Tuning a helical minibinder against the glycine cleavage system H protein

An arginine projects from a loop of the target, the glycine cleavage system H protein of Aquificota, and stands out in a site otherwise rich in acids. Around it lie a strand with accessible backbone, two helical segments and a C-terminal tail that mixes hydrophobic residues with carboxylates.

Target sequence: MEFPEDLLYTREHTWARQEEDGRVVIGVTEFVQRELGEISYVELPPEGEKVSQMEVIGSVESLRGVTEIYSPLSGTVMEVNELLLDDPTVINDDPYGEGWIAVVELEDPSELDRLMDAWDYQALIERELEGFSLEDDEEE

Starting binder, 91 residues in three helices: DEEIRRRVRQLLDAKRRFKSSLREFLRSGGSAEELRAFARAAYRFLRRQEAIARDLLRRTDDPDLRRKLRRVLHFIRRVRWYLSYLEDRAQ

Predicted structure:
Amino acid sequence: MEFPEDLLYTREHTWARQEEDGRVVIGVTEFVQRELGEISYVELPPEGEKVSQMEVIGSVESLRGVTEIYSPLSGTVMEVNELLLDDPTVINDDPYGEGWIAVVELEDPSELDRLMDAWDYQALIERELEGFSLEDDEEE
Amino acid sequence: DEEIRRRVRQLLDAKRRFKSSLREFLRSGGSAEELRAFARAAYRFLRRQEAIARDLLRRTDDPDLRRKLRRVLHFIRRVRWYLSYLEDRAQ
């Protein structure tokens, strides 16, 4: 699994790439595309929508299920990837590149400090695989 | 309110039964074909449980019930990831 070092990540498996002008490109990580298999539908946020850090802004759907897209940052949705409306499998093929979800104009740059770098996110993924135990899930 | 608690209990019971089936399958050391068949059935079951859990989350503000429902959703995501991981390694 790849963990591009120029990205920041969330525990809900979204990524952020900081661009010039205080804009941030966001998408879902490779975890999501592997979890869901072939993606059949993407719900994109409307352009102009104001979103908050870790707010649900859309969803990704396959035959296996639906996962929500959580915004890594607060701001205004400036652009969405309309290619995903025609071919959502672009997320399966290139989740960090052509499979981007939205561009957000960042409201509060300090929120970037709360996100995980690639090292922290890789450690999260490794814990999910190493620590997978059915007994650990019985705490109800 | 009472109906919601009952439906959450039913969901948790279904999760426990599924966990038992998954554990038994993993211990059996099944073939790649058996894994694919198990995974297909599991994905269909988990999708139904996911839909139930999300519906119940919309219907209750009880923090204890919401925490249990989010744990079910987290479990579903982990299992989907893990089955996909196993299928990739079997190839």

Nothing here has been assayed; every structure and every effect on binding is a model's prediction. Each variant is built on the best design so far, the incumbent, and compared with it.

We begin with Y43V/E50L/R80Y. On binder helix 2, Y43 lies against that loop arginine, target R64, and E50 hydrogen-bonds to the backbone of target V66. On helix 3, R80 pairs with target E35 and bonds to the R64 backbone. Predicted engagement of the target wanes sharply, and the starting design stays. The variant cannot be placed reliably; removing so much polar anchoring at once is a plausible cause.

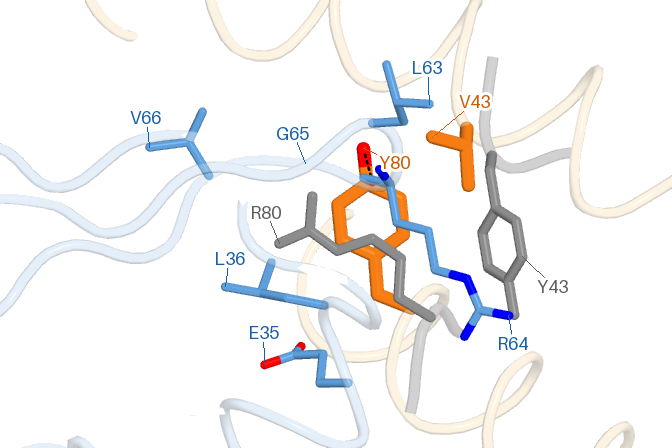
R80Y and Y43V near target E35, R64 and V66, with old side chains gray, new ones orange and target residues blue. These views use one predicted model apiece and draw its polar contacts as dashes; the description keeps to bonds found in a majority of the models.

E50Q alone swaps the acid at the target V66 backbone for an amide. The change is predicted to help binding and is carried forward. Q50 keeps the hydrogen bond, while binder R80 gains one to the V66 backbone and binder R54 trades its own for packing. An amide can donate as well as accept hydrogen bonds, and probably sits more comfortably than a carboxylate against this acidic target.

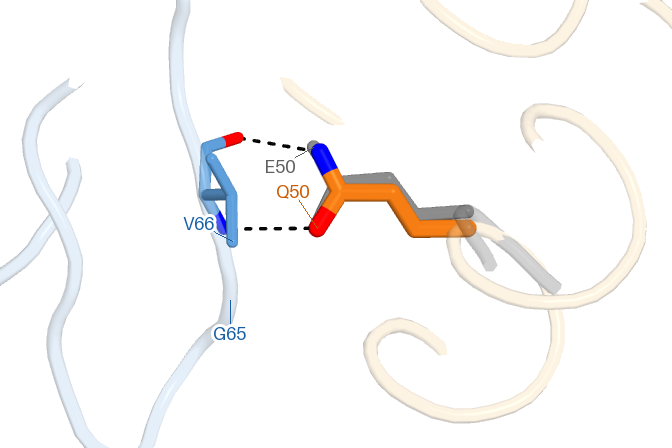
E50Q beside target G65 and V66.

K15R/H74E/R80H alters K15 on helix 1 and H74 on helix 3, which only graze target D137 and E128 respectively, along with R80, which links target E35 to the R64 and V66 backbone. With these applied, modelled contact should weaken greatly, so the incumbent holds. No dependable pose emerges. Histidine is shorter than arginine and mostly neutral, and likely cannot make that link.

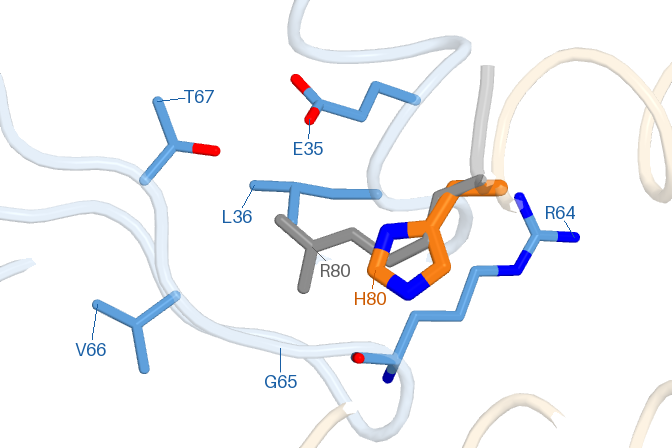
R80H among target E35, R64 and V66.

In K19Y/R71W/E87D, K19 on helix 1 holds the backbone of target L134; on helix 3, R71 has no regular partner and E87 brushes target R64. Once these are in the sequence, predicted affinity is lower, and they are dropped. Yet Y19 bonds to the target backbone from S133 to E135, and W71 meets target E138, while D87 falls out of reach. The contacts do not explain the loss.

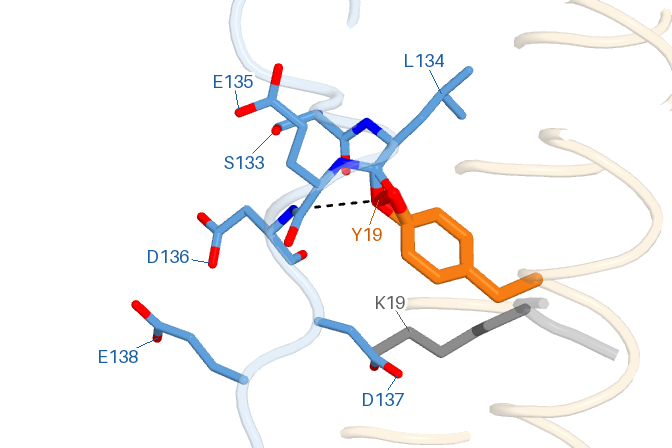
K19Y along target S133, L134, E135 and D137.

S84A removes a helix 3 hydroxyl that bonds to the backbone of target R34. Against the incumbent, computed binding is a tie, and serine stays for now. Alanine only skims target R34 and R64, so the hydrogen bond seems to be worth little.

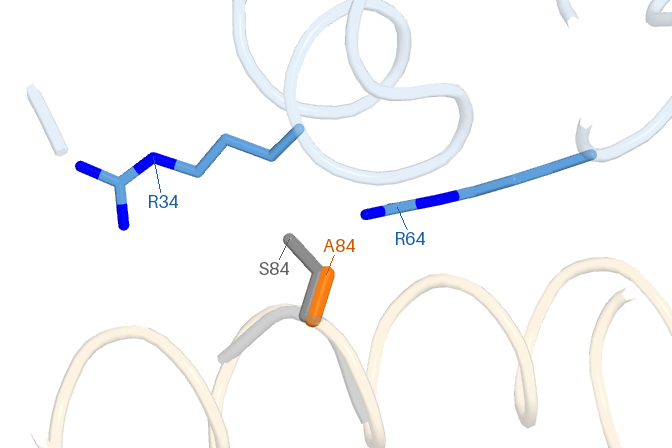
S84A with target R34 and R64.

Q50M/R77L/Y82M replaces the amide at target V66 and two helix 3 residues: R77, which pairs with target E12 and E35 and bonds to T67, and Y82, which rests on target F132. The binder shows a large predicted loss in affinity, and the incumbent remains. There is no trustworthy pose to inspect. Losing the polar bonds of Q50 and R77 is a reasonable suspicion, though the changes cannot be separated.

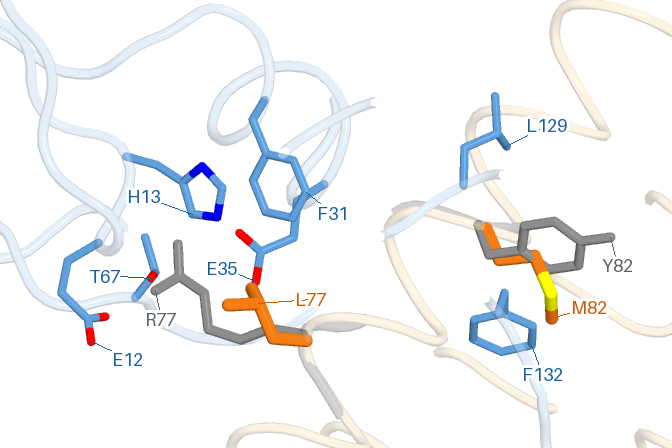
R77L and Y82M, laid onto the earlier design's pose, near target E12, E35, T67 and F132.

R40A/Y43F/W81M takes in R40, away from the interface on helix 2, Y43 against target R64, and W81 on helix 3, which covers target M1, F31, R34 and L129. Predicted engagement intensifies, making this the incumbent. F43 still meets R64, and M81 settles against target F31, R34, E35 and L129. Along the tail, binder K19 and R23 gain salt bridges to target D137 and E135, and binder R71 reaches E138. Flexible methionine may fit this patch better than a rigid indole, but no change is tested alone.

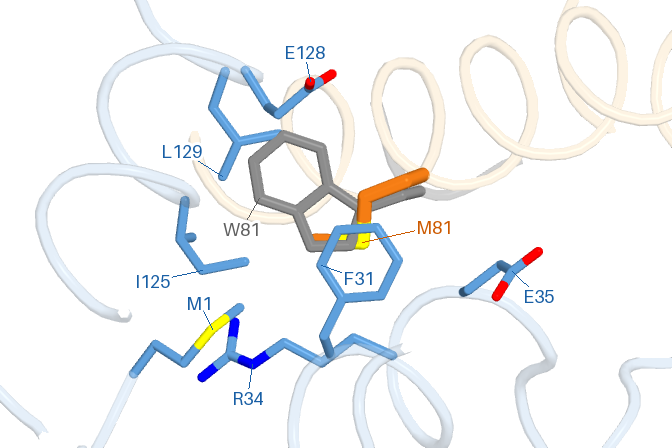
W81M with target F31, R34, E35 and L129.

A37R puts a charge at a helix 2 position that makes no lasting target contact. The change is neutral for predicted binding and is not kept. The arginine finds no partner either, suggesting that positive charge needs an acid within reach to be useful.

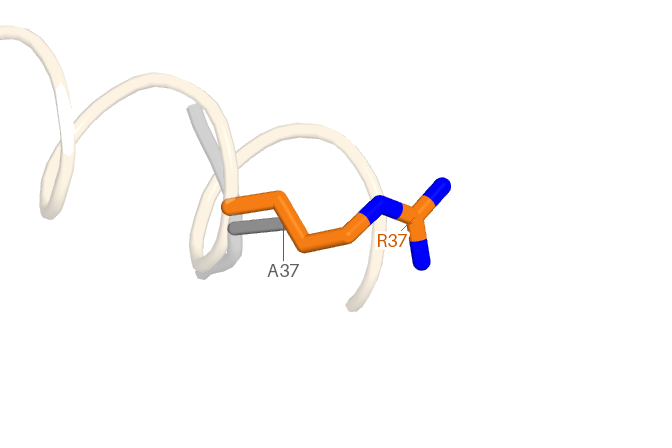
A37R, with no target residue close enough to draw.

E2A/R47A/S84A trims three side chains. E2 on helix 1 is off the interface, R47 on helix 2 pairs with target E61 and lies along L63 and R64, and S84 bonds to target R34. With these applied, modelled contact should strengthen, and all three are kept. A47 still touches target R64, A84 makes only light contact, and salt bridges appear from binder R78 to target D136 and binder E87 to R64. Since S84A was neutral earlier and position 2 is remote, I suspect R47A, which may relieve repulsion with R64, but that is unproven.

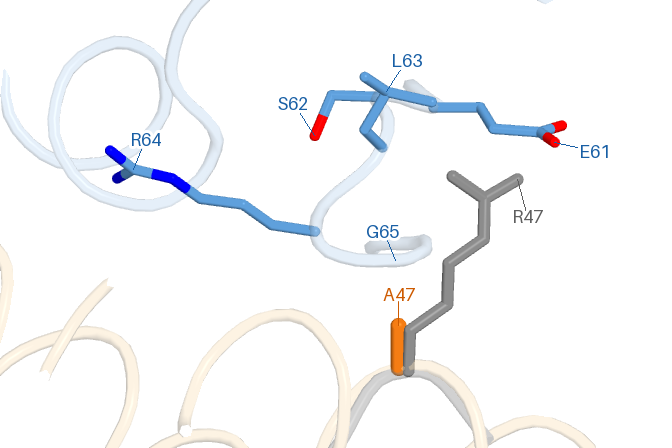
R47A beside target E61, L63 and R64.

L46M exchanges a helix 2 leucine that does not engage the target. Predicted binding comes out level with the incumbent, so leucine stays. Methionine also remains clear of the target, as one might expect of a conservative swap outside the interface.

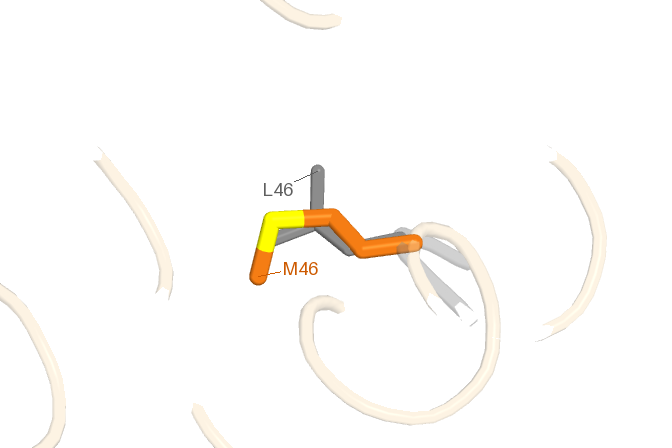
L46M, with no target residue near enough to show.

In D13A/I76L/E87L, D13 on helix 1 and I76 on helix 3 have no stable target partners, while E87 has its salt bridge to target R64. With these in the sequence, expected affinity is higher, and the variant becomes the incumbent. L87 merely grazes R64, and binder M81 loses a contact with target H13, but binder R80 now lies against target L36 and A84 against E35. The bridge appears dispensable. Shedding acids may suit an acidic target, or helix 3 may seat better.

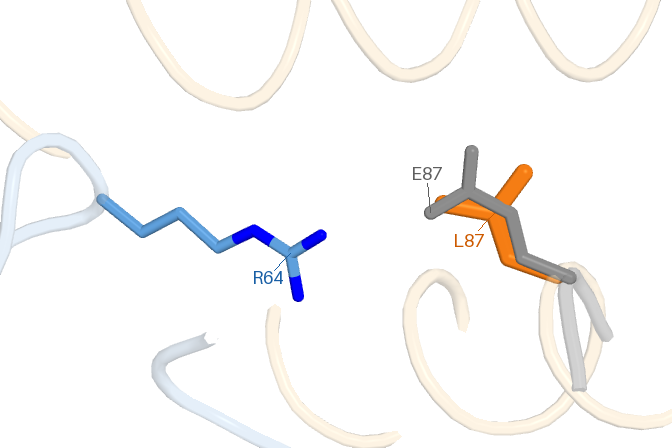
E87L next to target R64.

F43Y/R80L/M81W restores the original aromatics where F43 meets target R64 and M81 meets target F31 and E35, and replaces the arginine spanning E35 and the loop backbone. In predicted binding, the advantage goes heavily to the incumbent. The variant has no well-defined pose. Both aromatics were compatible with docking earlier, so suspicion falls on leucine, which offers neither charge nor side-chain hydrogen bonds.

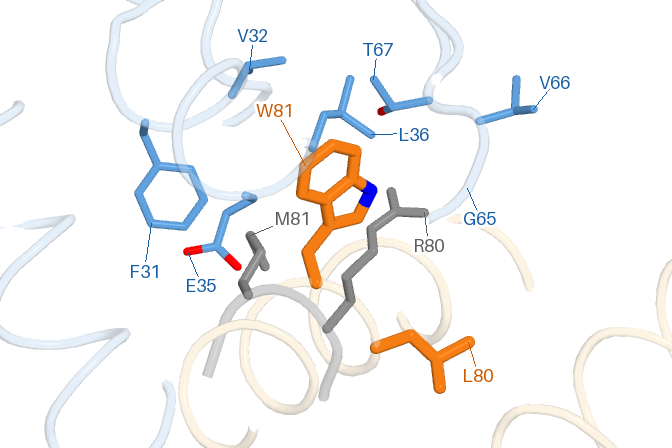
M81W and R80L near target F31, E35, L36 and V66.

L22F/F43Y/Y85V changes a packing residue on each helix: L22 at target L134, F43 at R64 and Y85 at L129. The binder shows a steep predicted loss in affinity, and the variant is discarded. F22 and Y43 keep their partners, Y43 adding a hydrogen bond, but V85 hardly reaches L129. Binder K19, R77 and R78 also lose contacts with target L134, T67 and S133, respectively. A looser hold on the target's C-terminal region may be responsible.

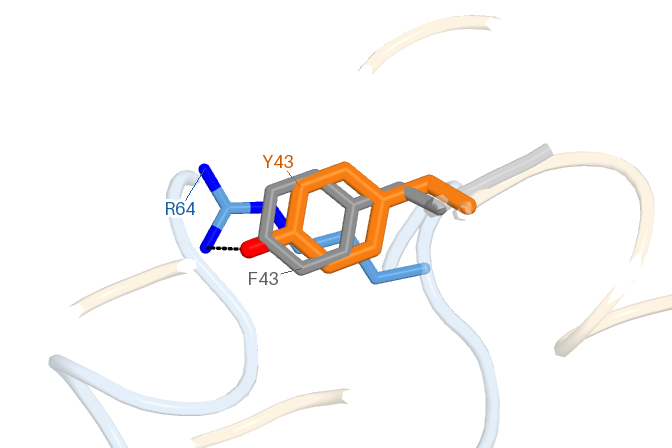
F43Y against target R64.

A84I enlarges the alanine that sits against target E35. Modelled engagement falls off sharply, so alanine stays. Isoleucine makes only glancing contact with target R34, E35 and R64, and binder R80 loses both its L36 packing and its V66 backbone bond. This single change probably crowds helix 3, one turn from R80, where serine and alanine both fit.

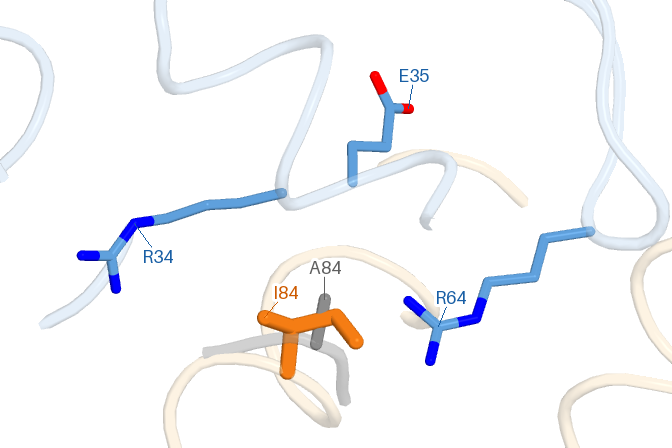
A84I among target R34, E35 and R64.

R80D/M81R/D88E reverses the charge facing target E35, replaces the methionine on target F31, and lengthens D88, the helix 3 partner of target R34. The changes are predicted to hurt binding severely, and none is kept. The binder's placement is uncertain, but aspartate would likely repel E35, and an arginine one position along apparently cannot compensate.

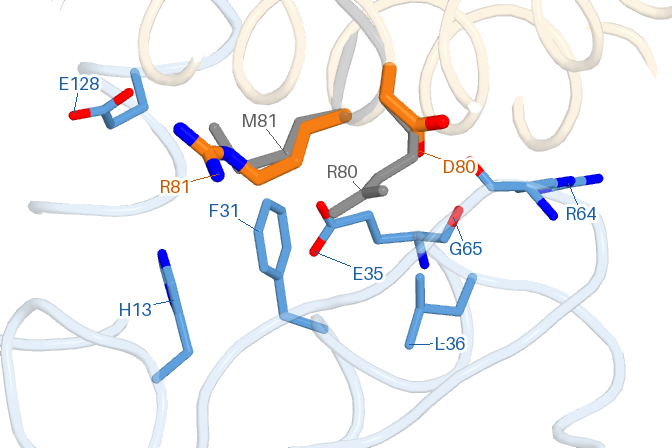
R80D and M81R, laid onto the earlier design's pose, near target F31, E35 and R64.

L12R/Q50E/D88E involves L12 on helix 1, which touches target E140, Q50 at target V66, and D88 at target R34. When these are applied, computed contact should weaken markedly, leaving the incumbent in place. R12 pairs with target E139 and E88 keeps the R34 bridge. E50 retains the backbone bond but loses its V66 packing, and binder R80 leaves target L36. The result agrees with the earlier preference for glutamine, although the other changes may contribute.

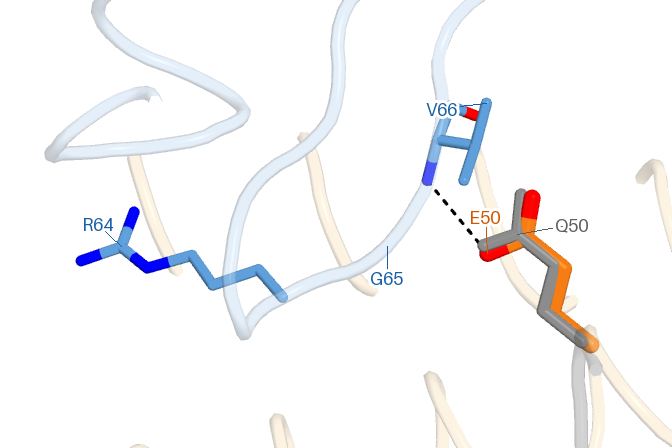
Q50E beside target R64, G65 and V66.

K68T/R71K/R77M lies wholly on helix 3. K68 has no consistent partner, R71 pairs with target E138, and R77 ties together target E12, E35 and T67. With these in the sequence, predicted affinity is much lower, and the incumbent stands. All three new side chains touch the target only faintly. The loss of the R77 salt bridges is the likeliest cause, perhaps compounded by losing the one to E138.

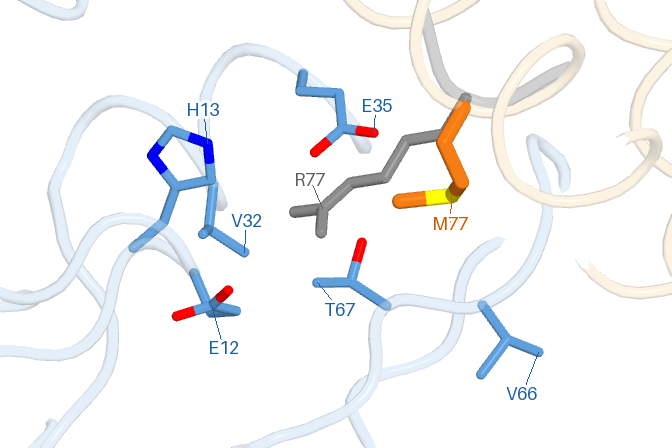
R77M with target E12, E35 and T67.

L12I/F43M/R80Q alters the leucine at target E140, the ring on target R64, and the arginine between target E35 and the loop. The predicted comparison strongly favors the incumbent. No reliable binding mode is found. Glutamine can hydrogen-bond but lacks arginine's charge and reach, which may explain why this resembles the other variants lacking R80.

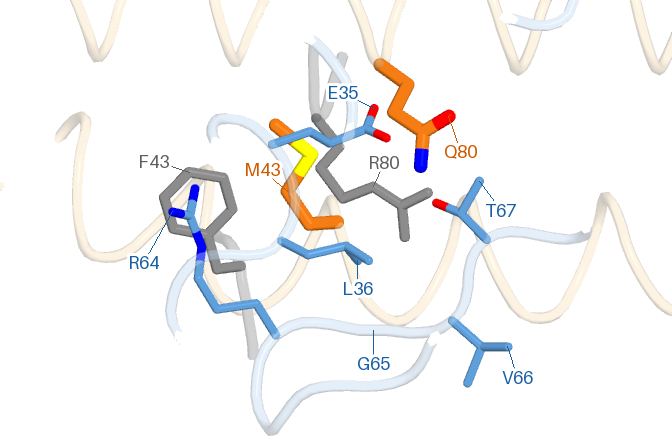
R80Q and F43M near target E35, R64 and V66.

The best design overall carries E2A/D13A/R40A/Y43F/R47A/E50Q/I76L/W81M/S84A/E87L. It is predicted to bind far better than the start, with a confidently modelled interface.

Final sequence: DAEIRRRVRQLLAAKRRFKSSLREFLRSGGSAEELRAFAAAAFRFLARQQAIARDLLRRTDDPDLRRKLRRVLHFLRRVRMYLAYLLDRAQ

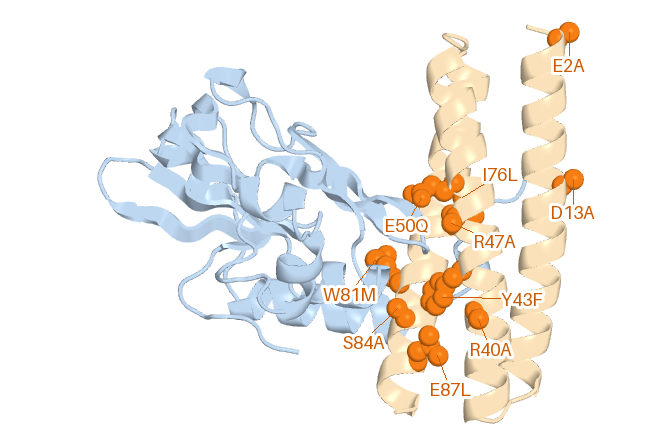
The whole final complex, with the target pale blue, the binder pale orange and side chains that differ from the start as orange spheres.

The predictions favor a binder anchored by arginines on helix 3: R80, joining target E35 to the R64 and V66 backbone, and R77, engaging target E12, E35 and T67. Every variant lacking either fares far worse, though neither is ever changed alone. Single changes give the cleanest advice: glutamine rather than glutamate at binder position 50, and a small side chain at 84 rather than a bulky, branched one.

Less certainly, the models favor hydrophobic cover around those anchors, with binder F43 and A47 at target R64, M81 at F31, Y82 at F132, Y85 at L129 and L22 at L134. Binder K15, K19, R23 and R71 meet the acidic tail, while R54 and D88 pair with target E68 and R34. Avoid adding acids at the core of the interface or replacing its polar anchors with hydrophobic groups, and expect little from charge placed out of reach. Extra peripheral bonds do not guarantee better predicted binding, and some can be given up while the central arginines stay seated.